# Designing a minibinder for an arginine-rich toxin surface

An arginine-rich surface poses an awkward chemical problem. Its positive charges invite acidic partners, but charged groups are comfortable in water, and pairing them repays the cost of shedding that water only when the geometry fits. Our target, a ParE-like toxin domain-containing protein from Escherichia coli, presents such a surface, with nonpolar side chains scattered among the arginines.

Target sequence: MNLTPELILPRHIPPARICARAREYLTAWAWGELRASCIQPHRRLVIRITPRWRLLSRDSGQRWHLMTHETYNTARRKK

Starting minibinder, 91 residues: SNEEFIELSDEAMAEGGPSDGFGVVETAIEYIESGKLSKELLAVLISYFKQMIIMYEENDEPISDEKAAQYPELIELGKVLLPIAKEIAAQ

Predicted starting complex, target first:
């Protein structure tokens, strides 16, 4: 699959090093070099970049929202 | 089952702390000793251990004193289990 994932930044822009790492991880995921977690019950994809930062995709990897752990905990409960 | 362990591992990776990681390690050892590992589960475990090691060792963010005390032991166990899992997968 030649998917080019979209990175969507949060309202409060993260540190530049986190944004760069997010793009690096998404590139590795797109090439099949990094496995994303598949979280029940909705089978959403999650990539954990650091203890505090997550990438969440609700559409099987087309768009990935970069967010903090705290924001992720709220977001994972939404339908 | 292998499917339930995969879900446990994915949840631990995405959302868990060191205590959840020790649960993954304990269950991984049980499956290794019993020979109940599928190729899919091995790939998930290899991914889990690799990503946990990289995430902790490359971390430049503050973490709580509790997590700082627990992560080194978890990572040490992961470094022991990772080559074992890779060896089994190569068979």
């Amino acid at each position: 699959m030649n998917l080019t994932p979209e990175l969507i930044l949060p309202r409060h822009i993260p540190p530049a090093r986190i944004c760069a790492r997010a793009r690096e991880y998404l590139t590795a995921w797109a090439w099949g070099e990094l496995r994303a977690s598949c979280i029940q019950p909705h089978r959403r994809l999650v990539i954990r970049i650091t203890p505090r930062w997550r990438l969440l995709s609700r559409d099987s990897g087309q768009r990935w929202h970069l967010m903090t752990h705290e924001t992720y905990n709220t977001a994972r409960r939404k339908k | 089952s292998n499917e339930e362990f995969i879900e446990l591992s994915d949840e631990a990776m995405a959302e868990g702390g060191p205590s959840d990681g020790f649960g993954v390690v304990e269950t991984a050892i049980e499956y290794i000793e019993s020979g109940k590992l599928s190729k899919e589960l091995l790939a998930v475990l290899i991914s889990y251990f690799k990503q946990m090691i990289i995430m902790y060792e490359e971390n430049d963010e503050p973490i709580s004193d509790e997590k700082a005390a627990q992560y080194p032991e978890l990572i040490e166990l992961g470094k022991v289990l990772l080559p074992i899992a890779k060896e089994i997968a190569a068979q």

All structures here are predicted, and every binding outcome is inferred from them rather than measured. Each variant is compared with its parent, the best design up to that point.

## Helix 4 and the margins of the interface

Y71R replaces a tyrosine in binder helix 4 that only grazes target Arg48. Predicted binding moves sharply downward, and the starting design remains the parent. Arg71 finds no steady partner. Added positive charge near a basic surface may be unfavorable in this setting, but so slight a lost contact does not explain the size of the drop.

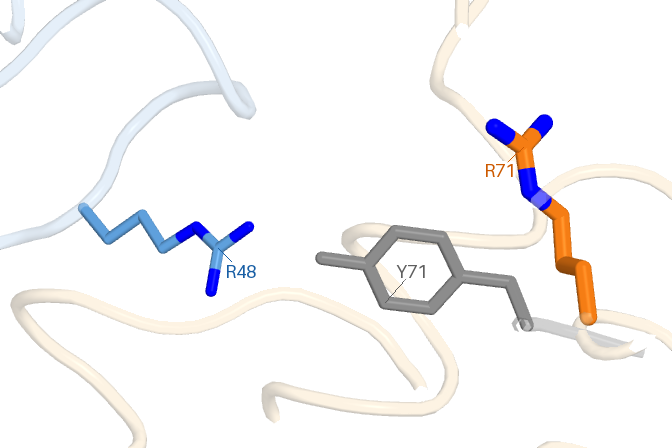
Y71R beside target Arg48, with the old side chain in gray, the new one in orange and the target in blue. Only one of the repeated predictions is pictured each time, with dashes for its possible hydrogen bonds; some don't hold up in repeat predictions, and the text doesn't count them.

L37M changes a binder loop residue that has no stable contact with the target. Compared with the parent, predicted binding is stronger, and the substitution is carried forward. Met37 makes no stable contact either, but binder Glu61 gains a hydrogen bond to the backbone of target Arg52. The benefit is probably indirect, perhaps a small adjustment in how the binder sits.

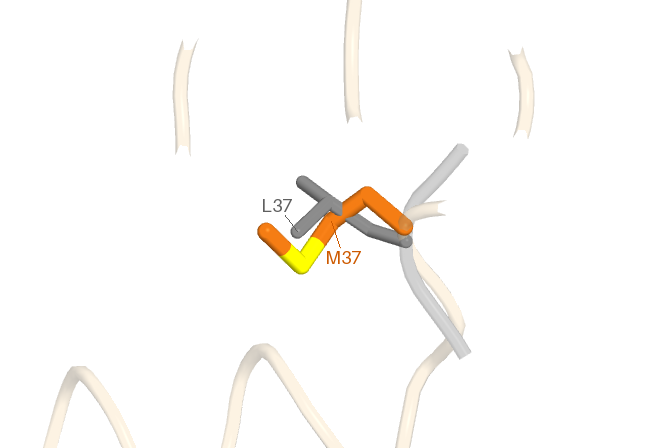
L37M, with no target residue near enough to be drawn.

E11T shortens and neutralizes a helix 1 side chain that brushes target Ile39. Against the target, it makes for an essentially unchanged binder in the prediction, so the parent stays. Thr11 brushes the same isoleucine, suggesting that the glutamate's charge contributes little here.

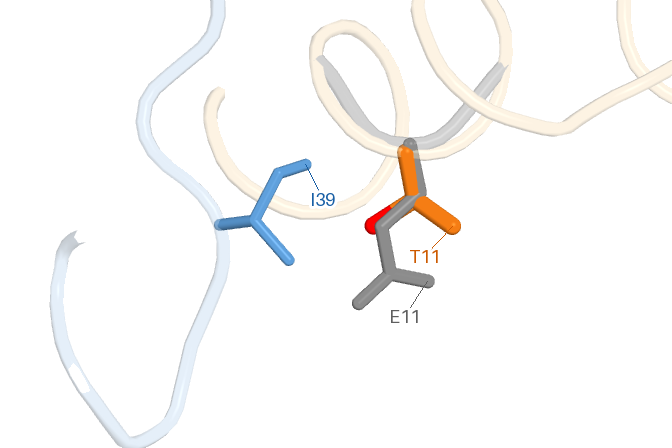
E11T beside target Ile39.

E76A removes a helix 4 carboxylate that has no regular partner on the target. Predicted binding shows no clear movement, and the substitution is not kept. Ala76 also stays out of the interface, which probably explains the indifference.

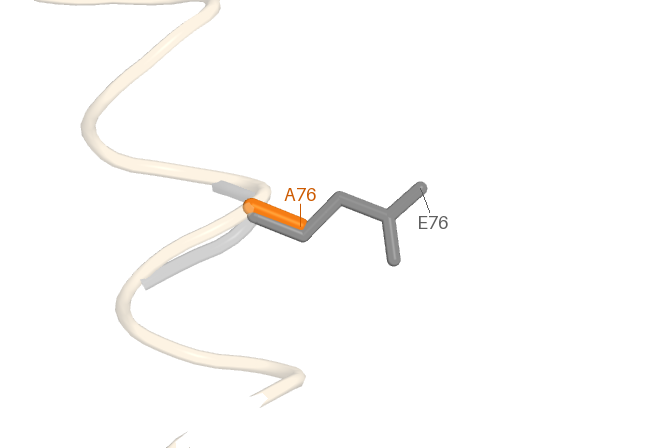
E76A, with no target residue within drawing distance.

## Helices 1 and 3 against target Arg35 and Gln40

D10Y alters a well-connected residue in helix 1. Binder Asp10 forms a salt bridge with target Arg35 and a hydrogen bond to the backbone of target Cys38. It also rests against target Ser37 and hydrogen-bonds to it through its own backbone. Relative to the parent, the variant is predicted to bind far more weakly and is dropped. It cannot be placed reliably on the target. A bulky, neutral ring probably cannot replace a compact carboxylate that serves both a charge and a backbone group.

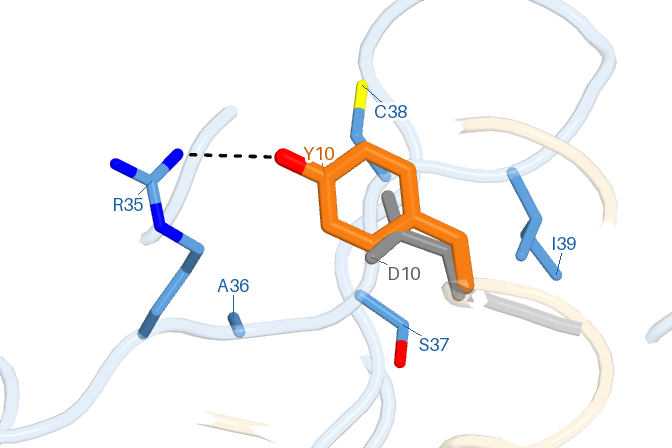
D10Y with target Arg35, Ser37, Cys38 and their neighbors.

E7S/Q51D shortens binder Glu7, which lies against target Gln40, and binder Gln51 in helix 3, which touches target Leu34 and hydrogen-bonds to the backbone of target Arg35. The pair makes for a much worse predicted binder and is discarded. No dependable bound arrangement emerges. Aspartate lacks glutamine's reach and its hydrogen-bond donor, while serine offers less packing surface, so either change could be responsible.

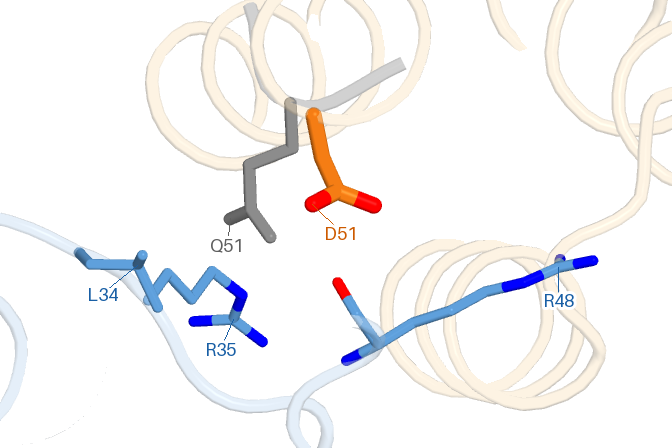
Q51D, overlaid on the parent's pose, with target Leu34, Arg35 and Arg48.

E7Y/S47G again changes the binder glutamate beside target Gln40, along with a helix 3 serine that leans on target Arg35. The direction of predicted binding is steeply downward, and the parent stands. The variant's position on the target is uncertain. Glycine removes a side chain and may loosen the helix, and tyrosine may fit poorly, but we cannot separate these effects.

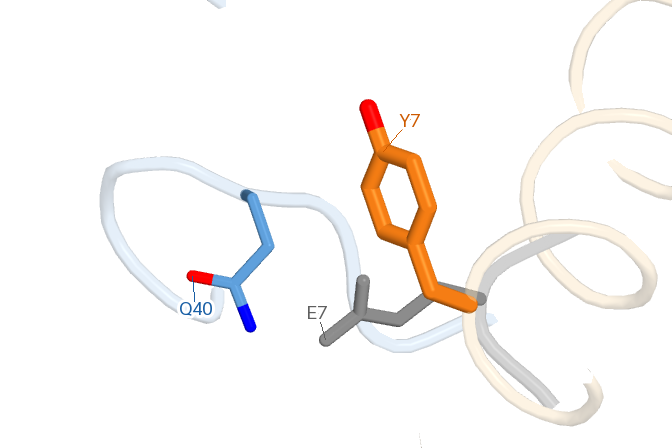
E7Y beside target Gln40.

E7D/K50A keeps the charge next to target Gln40 on a shorter side chain and removes a helix 3 lysine with no steady target contact. Set against the parent, it is computed to be far weaker and is not retained. The bound geometry is again unreliable. Reach may matter at binder position 7, or Lys50 may support the binder's own fold.

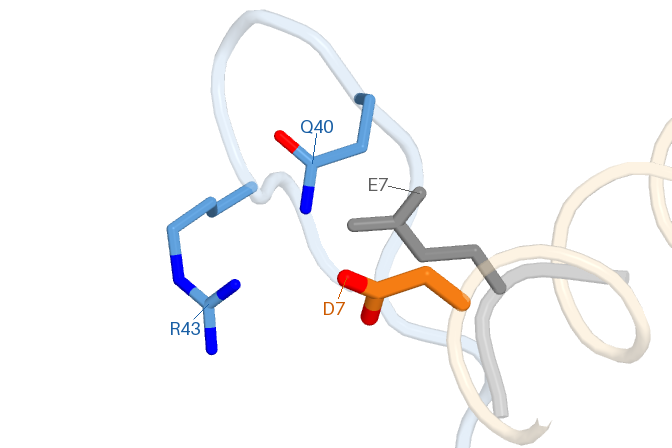
E7D, superimposed on the parent's pose, with target Gln40 and Arg43.

## The acidic loop and helix 1

E61D shortens a binder loop glutamate that hydrogen-bonds to target Thr50, Trp53 and the Arg52 backbone, while lying against Thr50 and Arg52. The predicted result is a binder about as good as the parent, which stays. Asp61 keeps the hydrogen bond to target Thr50 and the packing against Arg52, loses the other hydrogen bonds, and gains a salt bridge with target Arg17. The gain plausibly offsets the losses.

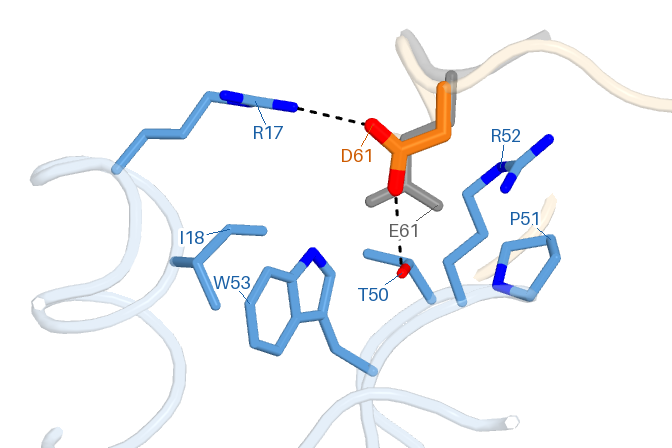
E61D among target residues including Arg17, Thr50, Arg52 and Trp53.

D10N swaps acid for amide at the binder aspartate that engages target Arg35, Ser37 and Cys38. Predicted binding falls a long way, and the variant is dropped. No trustworthy pose is found. Because asparagine is nearly the same size as aspartate, bulk alone is unlikely to explain the sensitivity here, and the carboxylate itself seems to matter.

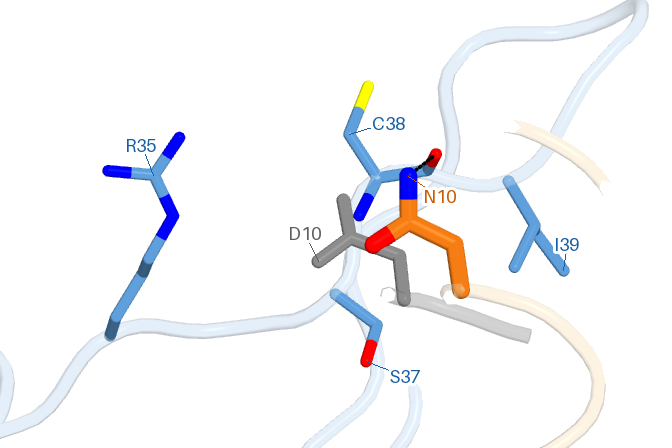
D10N with target Arg35, Ser37, Cys38 and Ile39.

E7D/G21H shortens the binder residue on target Gln40 and adds a side chain at a helix 2 glycine with no lasting target contact. Versus the parent, modelled binding is weaker, and neither change is kept. Asp7 now scarcely reaches target Gln40, His21 skims target Arg48, and binder Met13 stops packing against that arginine. Reduced reach and disturbance around the arginine are both plausible causes.

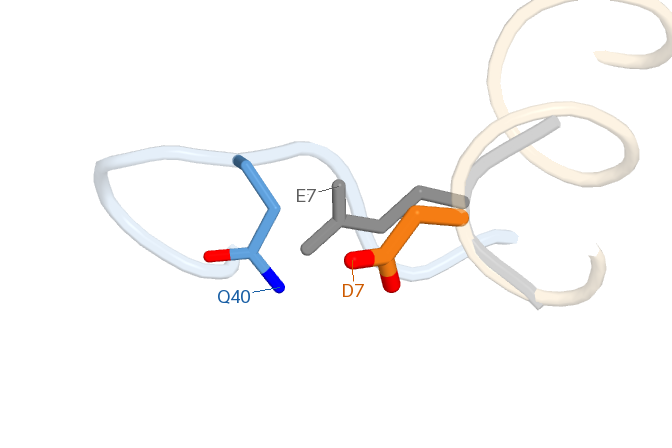
E7D beside target Gln40.

E61Y puts an aromatic ring in place of the loop glutamate that holds target Thr50, Arg52 and Trp53. This makes for a far worse predicted binder, and the parent is retained. The complex is too uncertain to assign new contacts. Since aspartate is tolerated here, the site probably prefers a modestly sized acid to a large neutral ring.

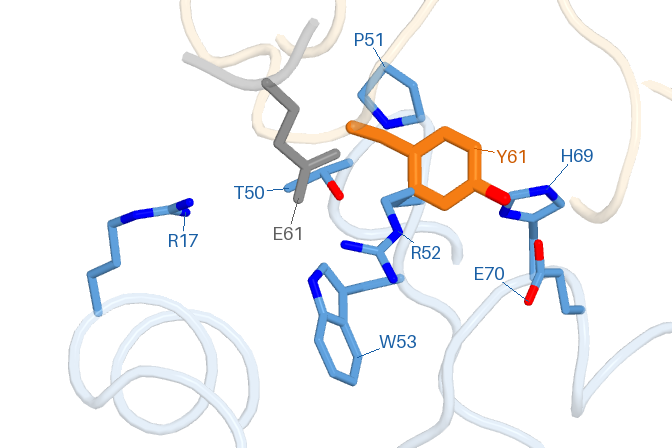
E61Y, laid onto the parent's pose, with target residues including Arg17, Thr50, Arg52 and Trp53.

## Around target Pro51, Arg48 and Arg35

E11T/Y71R combines substitutions already seen separately. In the current parent, Glu11 lightly touches target Ile39 and Tyr71 has no steady target contact. Predicted binding moves upward, and this variant becomes the parent. Thr11 keeps the light touch and Arg71 settles against target Pro51, although binder Met13 and Asp60 lose their packing against target Arg48 and Arg17, respectively.

The new proline contact may supply the gain, but arginine is not simply the better residue. Y71R alone fares badly in the starting design, which lacks both Met37 and Thr11, and E11T without it is neutral. Its effect appears to depend on the surrounding sequence, for reasons the contacts do not reveal.

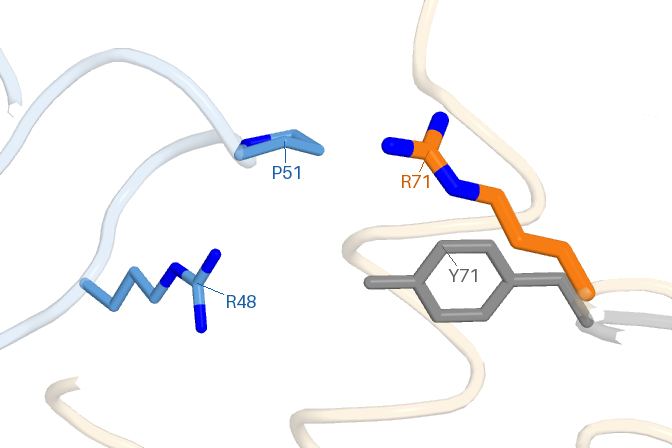
Y71R with target Arg48 and Pro51.

D10E/E15D preserves charge in helix 1 while changing reach. Binder Asp10 pairs with target Arg35, while binder Glu15 lies against target Tyr72 and Arg76, with a hydrogen bond to the first and a salt bridge to the second. Next to the parent, expected binding is far weaker, and the pair is discarded. No convincing placement remains. Charge alone is evidently insufficient, and side-chain length probably matters at one or both positions.

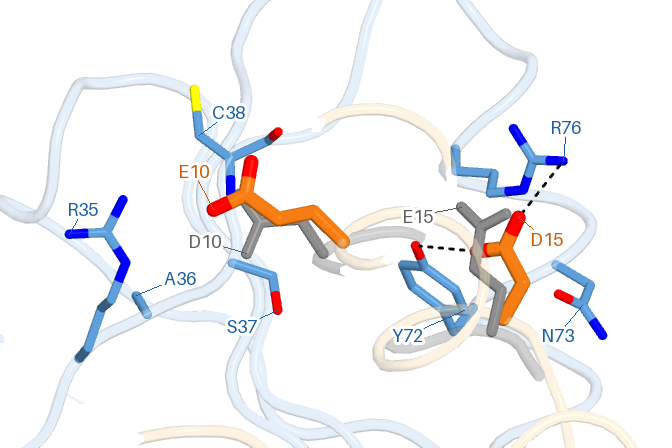
D10E/E15D with target residues including Arg35, Cys38, Tyr72 and Arg76.

G21H/A68K enlarges small residues in helices 2 and 4, neither in steady contact with the target. The combination yields a worse predicted binder and is not carried forward. His21 again skims target Arg48, and Lys68 finds no stable partner. Elsewhere, binder Glu58 gains a salt bridge with target Arg17 and packing against target Thr50, while target Pro51 exchanges its contact with binder Asn59 for one with Glu61. New contacts thus need not mean improvement. Both variants containing His21 fare worse, but neither isolates it.

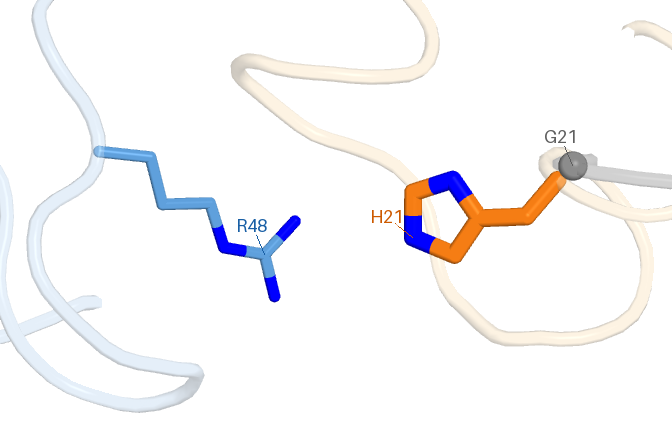
G21H beside target Arg48.

D10P/N59Y replaces the binder aspartate paired with target Arg35 and a loop asparagine that rests on target Pro51. Predicted binding heads sharply downward, leaving the parent in place. The variant has no well-defined bound position. Proline removes the carboxylate and tends to distort helices, which fits the other losses at binder position 10, though Tyr59 may also contribute.

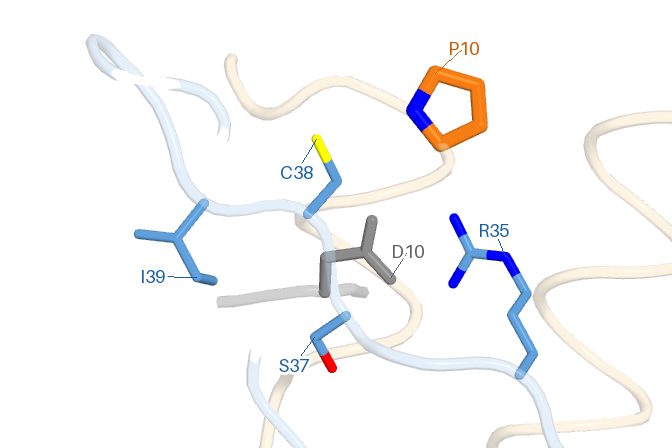
D10P, overlaid on the parent's pose, with target Arg35, Ser37, Cys38 and Ile39.

## The interface as a whole

The best design is L37M/E11T/Y71R. It is predicted to bind far better than the starting design, with a confidently modelled interface.

Final sequence: SNEEFIELSDTAMAEGGPSDGFGVVETAIEYIESGKMSKELLAVLISYFKQMIIMYEENDEPISDEKAAQRPELIELGKVLLPIAKEIAAQ

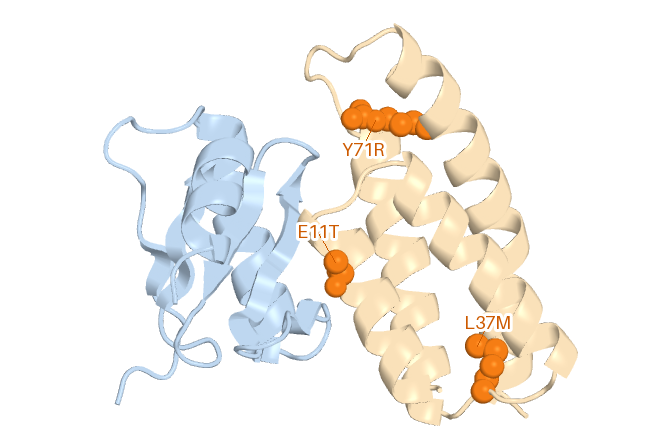
The final complex, with the target in pale blue, the binder in pale orange and the side chains that differ from the start as orange spheres.

The predictions favor acids placed precisely against the target's arginines. The clearest case is binder Asp10, facing target Arg35, where every variant that replaces it fares far worse. Binder position 61 accepts glutamate or aspartate beside target Thr50 and Arg52. Binder Glu15, Glu58 and Asp60 form salt bridges with target Arg76, Arg21 and Arg17, respectively, though their individual contributions are untested.

Close packing and backbone hydrogen bonds surround these charges. Binder Ala14 fits against target Ile39 and Val46, the backbones of binder Met13 and Gly16 hold target Arg48, and binder Met55, Tyr56, Asn59 and Arg71 gather around target Pro51. Binder Val44, Ser47 and Gln51 meet target Arg35, and binder Glu7 reaches target Gln40. Keeping Glu7, Ser47 and Gln51 is prudent, although the evidence comes only from paired substitutions.

On the binder, the predictions favor keeping Met37, Thr11 and Arg71 together. They argue against neutralizing Asp10, placing tyrosine at position 61 and, more tentatively, adding bulk at Gly21. Above all, they favor a short carboxylate at position 10, supported by side chains with the reach to meet their partners.